The binder covers a mostly β-strand surface of the Streptomyces sporulation protein SsgA. Aromatic and aliphatic side chains fill the middle of this surface, while polar groups and exposed backbone line its edges. All structures and outcomes here come from calculation, so each change in binding is a prediction rather than a measurement.

Target: MTAIITSNVHMLLESGRHRDPVLTRLEYRSDRPYEVTASFRHAGRAAVSWTFARELLLDGLSAFTGDGDVSVWVLNHDSGHRVYLSLFSRSGLCLLSARAADIAAWCRETTELVPVGSEHEHYDIDAELRAILR

Starting binder: MLFKRILSELQKTFNESKNEDDQFFIIMLFALLFAVENGRATKEDVKEFQQEVEEDEDLSEEVKKALAEKLNFLLYELSRRER

The predicted pose of the binder on its target:
């Protein structure tokens, strides 16, 4: 049985000394329990999606955590903690930030759905075997 | 973490900064340090950022000096560790 958790989070793109608002849709699927997908929409253009490990986001709330093209870290601001996503694309470094509380709240929803350490119980082995045997 | 002292000093500089231009460059140096730690940025990337800091006309002199000191130290450490 597949459950999907989504949230719309306001993020800021750190570009050209300006912070541009970016509407971000976070998605977690119980049948892909190790991954999260973030879809970024800027200035009404088509969304750009990044899929990365849930553990990267969970661990990044506490300390710098990096895996390949994605890094997660936190910086203390006067107005509260902000989570930063460093994304390395073909175009270079893309840096986004969000309120840490918003990211943490969504992360909690994903761990209530699929607890850390129990991800293997939600993996669809039959679908994966069909893909391999084709 | 190899850069703990730099990170602590940058956090202090960020807390003391007064304008968005200074804050932007401090945030970008945080991102660069983490990219180096994650193996996604090179010494050449650090040199390019150093040039951006040196050439920028909107940074306060206090922050420009602080960032230059951290970048010089970072480049020295990276050169030492490559052998």
């Amino acid at each position: 049985m597949t459950a999907i958790i989504t949230s719309n989070v306001h993020m800021l793109l750190e570009s050209g000394r300006h912070r541009d608002p970016v509407l971000t849709r976070l998605e977690y699927r119980s049948d892909r329990p190790y991954e999260v997908t973030a879809s970024f929409r800027h200035a009404g253009r088509a969304a750009v999606s990044w899929t990365f490990a849930r553990e990267l986001l969970l661990d990044g709330l506490s300390a710098f955590t990096g895996d390949g093209d994605v890094s997660v870290w936190v910086l203390n601001h006067d107005s509260g903690h902000r989570v930063y996503l460093s994304l390395f694309s073909r175009s270079g470094l893309c840096l986004l930030s969000a309120r840490a509380a918003d990211i943490a709240a969504w992360c909690r929803e994903t761990t209530e759905l699929v607890p850390v350490g129990s991800e293997h119980e939600h993996y669809d082995i039959d679908a994966e075997l069909r893909a391999i045997l084709r | 973490m190899l850069f703990k002292r730099i990170l602590s000093e940058l956090q202090k500089t960020f807390n003391e900064s007064k304008n968005e231009d200074d804050q932007f460059f401090i945030i970008m140096l945080f991102a660069l340090l983490f990219a180096v730690e994650n193996g996604r940025a090179t010494k050449e990337d650090v040199k390019e950022f150093q040039q951006e800091v040196e050439e920028d006309e909107d940074l306060s002199e206090e922050v420009k000096k602080a960032l230059a000191e951290k970048l010089n130290f970072l480049l020295y450490e990276l050169s030492r560790r490559e052998r």

This 83-residue helical minibinder makes contact mainly through helices 1 and 2. Each variant is built from the best design so far, the incumbent, and compared with it.

## Threonine at 27

How does I27T fare? It is predicted to be harmful. In helix 2, the binder's I27 rests against target Y84. Threonine keeps that contact and adds target L75, but binder A31 leaves target L95 and binder N38 loses its hydrogen bonds. A hydroxyl probably suits these hydrophobic neighbors poorly. The starting design stays.

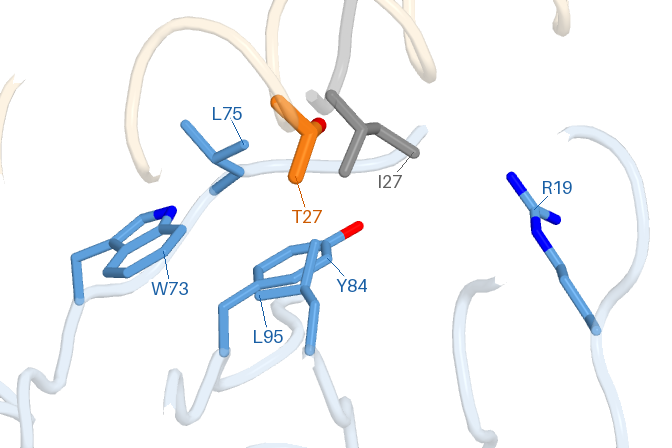
I27T is shown near target L75 and Y84, with the old side chain gray, the new one orange and target residues blue. Each close-up shows one of several predicted models, with close polar atoms joined by dashes; the text counts only contacts that most of the models share.

## Positions 25 and 27

What about F25M with I27V? Predicted binding is reduced. Binder F25, in helix 2, only grazes target R17, and methionine makes no lasting contact. V27 meets target L75 and Y84, while binder F34 loses target W73. Valine, like threonine, may be too small here, though F25M could share the blame. Neither is kept.

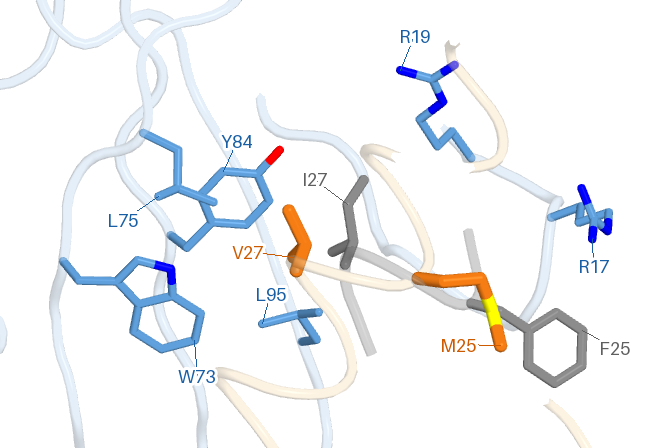
I27V and F25M are shown with target R17, L75 and Y84.

## Positions 29 and 30

What follows from L29G with F30M? Predicted binding is essentially unchanged. Both lie in helix 2, where position 29 stays off the target. Binder F30 lies against target W73 and L75, whereas methionine retains only L75. New contacts from binder F24 to target E14 and S15 may offset the loss. The incumbent stands.

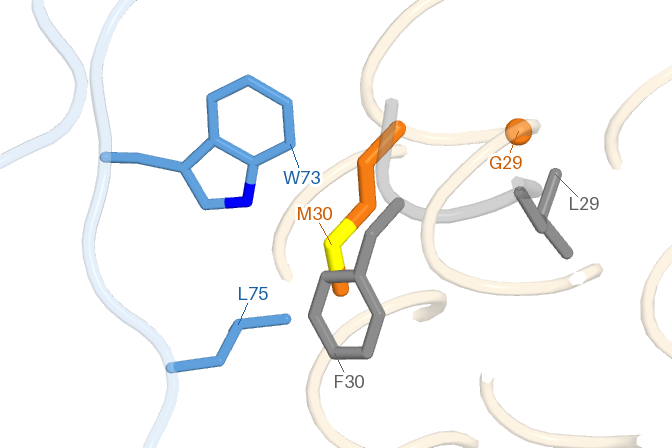
F30M and L29G are shown with target W73 and L75.

## Positions 27 and 38

How are I27M and N38K received? The calculation strongly disfavors them and finds no reliable binding mode. In the incumbent, I27 touches target Y84, and N38, in helix 2, hydrogen-bonds to target S71 and the G68 backbone. Lysine cannot reproduce an amide's mix of donor and acceptor, but either substitution could be responsible. Both are dropped.

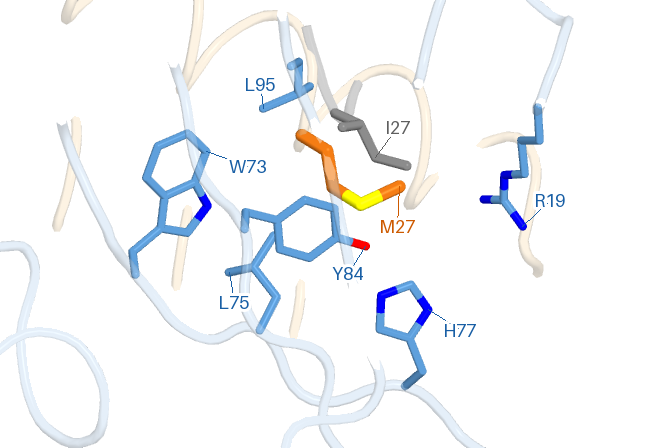
I27M is shown near target W73, L75, Y84 and L95.

## Positions 11 and 31

What happens with Q11L and A31M? The pair is predicted to be harmful. Binder Q11, in helix 1, trades a hydrogen bond to the target's N76 backbone for leucine contacts with W73 and L75. In helix 2, M31 reaches target L93 as well as L95. The binder shifts, and its R40 loses a salt bridge to target D69. The added hydrophobic contact seems not to repay this displacement, and the incumbent stays.

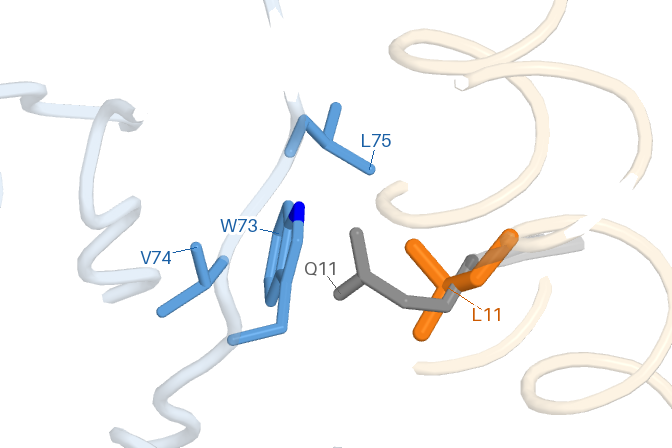
Q11L is shown by target W73, V74 and L75, with the old binder laid onto the new pose.

## Positions 38 and 68

What do N38Q and A68G do together? Predicted binding is improved. Like asparagine, Q38 lies against target F64 and G66 and hydrogen-bonds to the G68 backbone, although the bond to S71 disappears. Binder position 68, in helix 4, is off the interface. A longer amide may fit this edge more comfortably, but the contacts do not explain the gain or assign credit. Both substitutions enter the new incumbent.

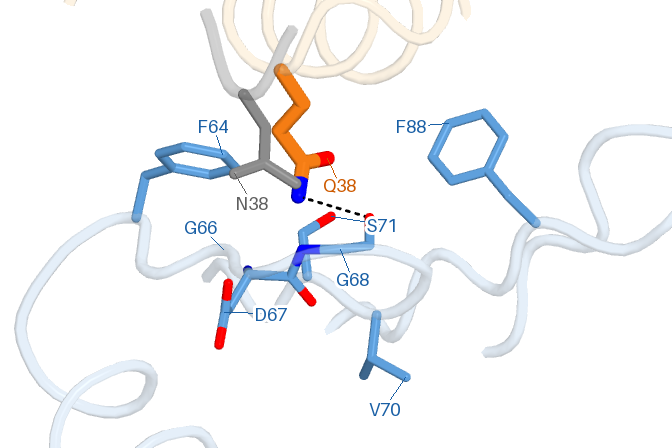
N38Q is shown with target F64, G66, G68 and S71.

## Positions 14 and 56

What is the effect of F14Q with D56N? They are predicted to be very harmful, leaving no trustworthy complex. Binder F14, in helix 1, normally covers target L75 and H77, and binder D56, in a loop, forms a salt bridge with target R17. The variant removes both a ring and a charge, and either loss might be decisive. It is discarded.

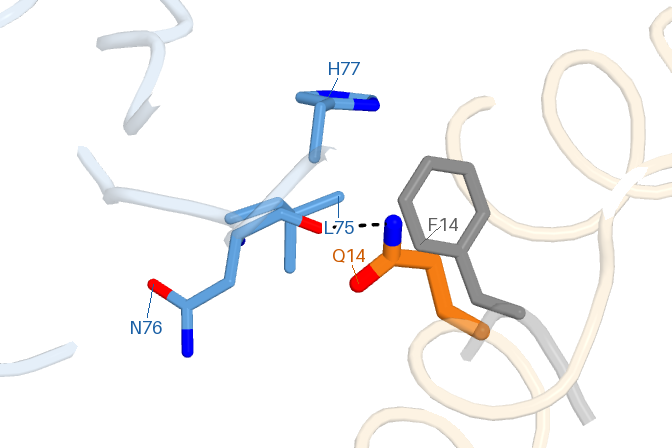
F14Q is shown near target L75, N76 and H77.

## Positions 11 and 37

How does the binder respond to Q11S with E37K? The calculation disfavors this variant. Binder Q11 now only brushes target L75 and N76, and serine brushes L75 alone. In helix 2, lysine gives up E37's faint contact with target F64. Binder F34 also loses target W73, so the cost may be indirect. The incumbent holds.

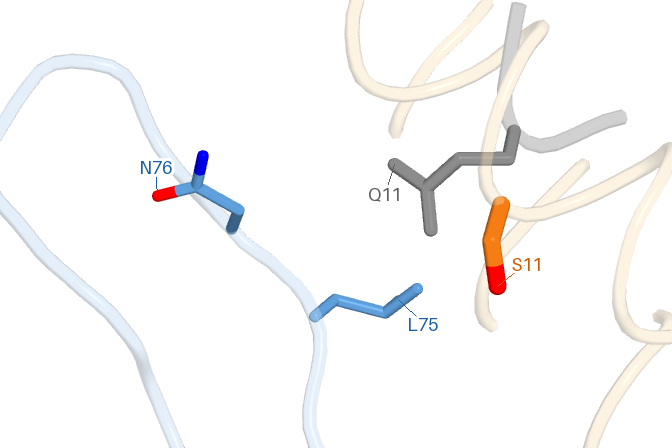
Q11S is shown beside target L75 and N76.

## Positions 4 and 30

What comes of K4D with F30M? Predicted binding is reduced. Position 4, in helix 1, has no stable target contact with either charge. M30 again keeps target L75 and loses W73, while binder A31 and Q38 come away from target L95 and F64. Looser packing is a plausible cause, but the charge reversal may contribute. Neither is carried forward.

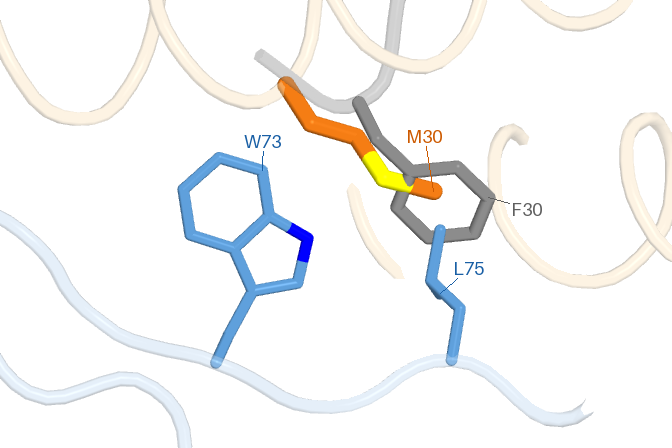
F30M is shown with target W73 and L75.

## Phenylalanine at 7

What does L7F do alone? It is predicted to be harmful. Neither residue holds a contact with the target from this helix 1 position. Target W73 gains binder A31 but loses binder F30, suggesting that the larger side chain disturbs nearby packing. Leucine stays.

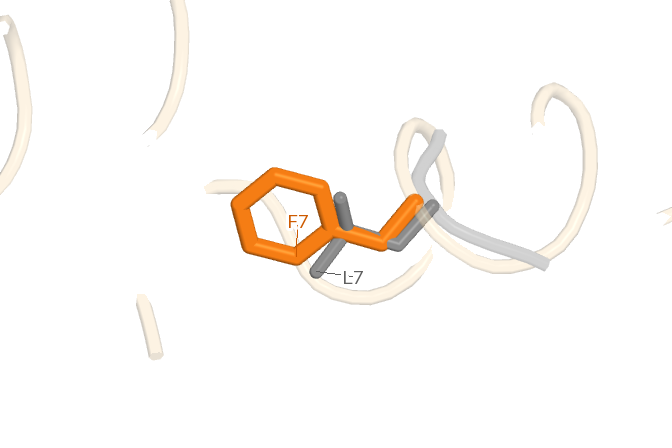
L7F is shown with no target residue close enough to draw.

## Positions 14 and 15

How do F14T and N15Q fare? They are strongly disfavored by the calculation, which yields no dependable pose. Threonine is too short to replace binder F14's ring over target L75 and H77, while its neighbor N15 only skims target N76. A second failure involving F14 points toward that ring, though neither variant isolates it. Both substitutions are rejected.

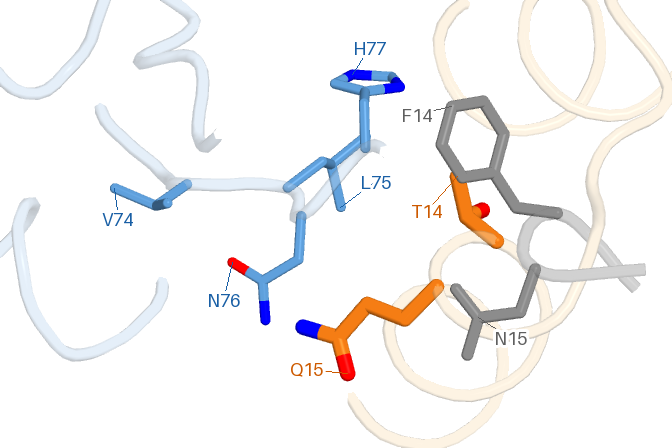
F14T and N15Q are shown near target L75, N76 and H77.

## Methionine at 30

What does F30M do by itself? Predicted binding is reduced. Methionine touches target W73 and L75, as phenylalanine does, and binder I27 gains target L75 and L95. However, binder A31 loses L95 and binder Q38 loses target F64. In this setting the flat ring may seat helix 2 better, and it remains.

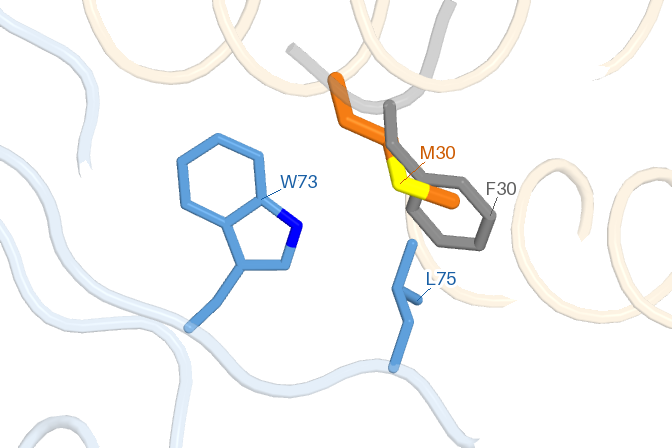
F30M is shown against target W73 and L75.

## Positions 7 and 59

What happens when L7F accompanies L59T? The combination is predicted to be very harmful. Binder F7 now reaches target F64, but binder F34 loses target W73 and Q38 loses F64. Position 59, in a binder loop, stays clear of the target. The penalty exceeds that of L7F alone, perhaps because threonine weakens the binder's own packing. The incumbent stays.

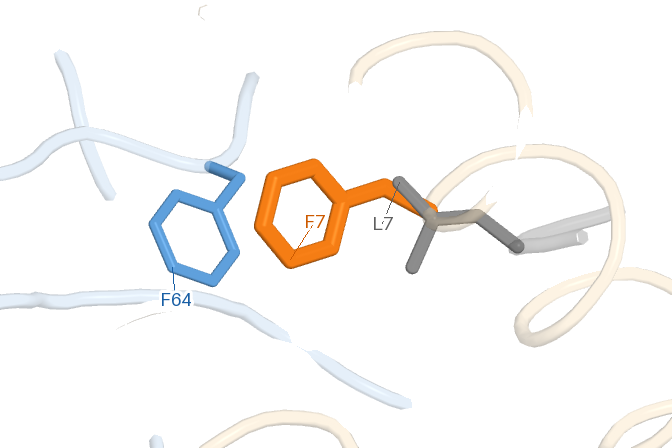
L7F is shown beside target F64.

## Positions 34 and 35

What results from F34G with A35G? The pair is predicted to be helpful. In helix 2, binder F34 lies on target F64 and W73, and A35 on target F88. The glycines hardly touch the target, but binder L7 gains F64, I27 gains L95 and M28 gains L93. Although glycine usually destabilizes helices, removing bulk may let this one settle against the target's aromatics. Both substitutions are kept, with credit undivided.

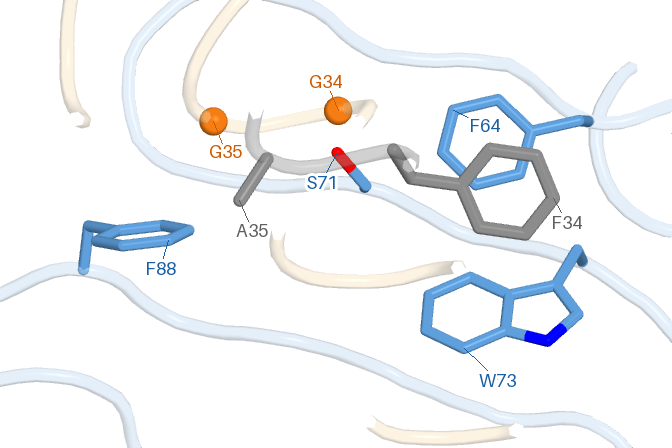
F34G and A35G are shown with target F64, S71, W73 and F88.

## Position 7 with the glycines

How does L7F behave in this incumbent? Predicted binding is sharply reduced. Binder L7 already meets target F64, so phenylalanine adds no new partner, and binder Q38 loses a hydrogen bond to the target's V70 backbone. As before, the extra bulk appears to unsettle the interface elsewhere. Leucine is retained.

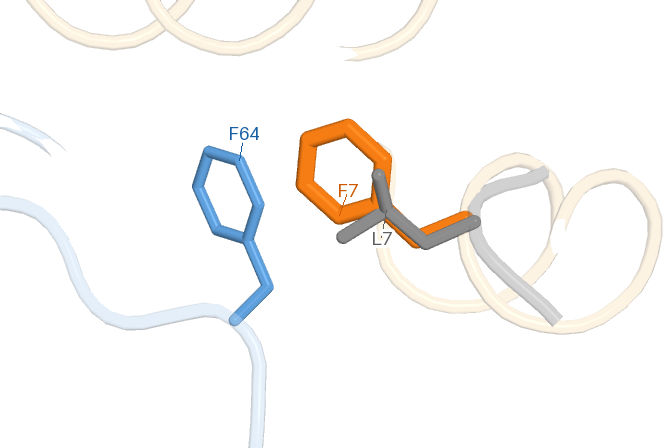
L7F is shown next to target F64.

## Position 30 with the glycines

And F30M in the same incumbent? The calculation favors it. Binder F30 here touches target F64, W73 and L75. Methionine keeps W73 and L75, while binder F24 gains target E14. The same substitution is harmful in the prediction before F34G and A35G, so its flexibility may suit only the repacked interface. It is adopted.

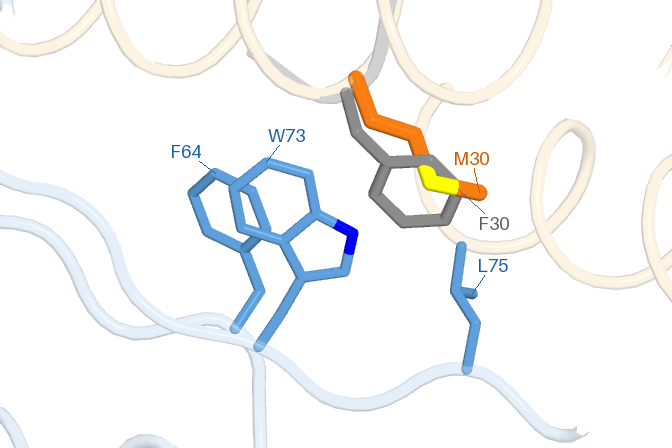
F30M is shown with target F64, W73 and L75.

## What the target wants

The best design carries F30M, F34G, A35G, N38Q and A68G. It has a confidently modelled interface, and its predicted binding is greatly improved over the start.

Final binder: MLFKRILSELQKTFNESKNEDDQFFIIMLMALLGGVEQGRATKEDVKEFQQEVEEDEDLSEEVKKALGEKLNFLLYELSRRER

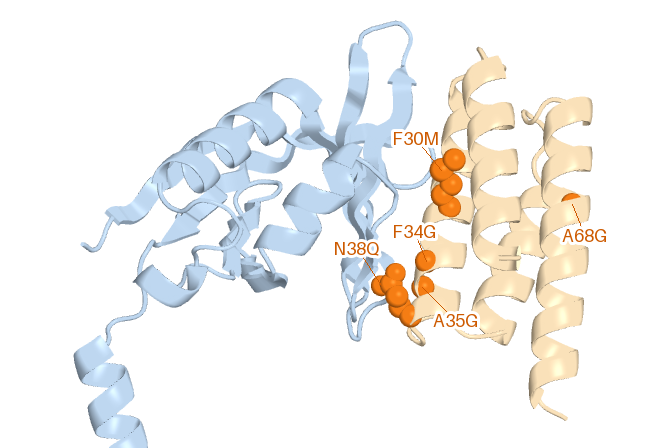
The final complex is shown with the target pale blue, the binder pale orange and side chains that differ from the start as orange spheres.

The predictions favor a hydrophobic center built from binder L7 on target F64, F14 on L75 and H77, and I27 on L75, Y84 and L95. Binder M28 and A31 cover target L93. Glycines at binder 34 and 35 are favored as a pair, and with them in place, methionine at 30 suits target W73 and L75.

At the edges, the favored design places an amide, Q38, against target S71 and the G68 and V70 backbone. Binder D21, D56 and D58 form salt bridges with target R17, E20 with R19, K18 with D78 and R40 with D69, though none of these is tested alone.

The predictions argue against phenylalanine at binder 7 and threonine at 27. Less certainly, because the evidence comes from paired substitutions, they also discourage removing the ring at 14, replacing Q11 or I27, enlarging A31 or putting lysine at 38.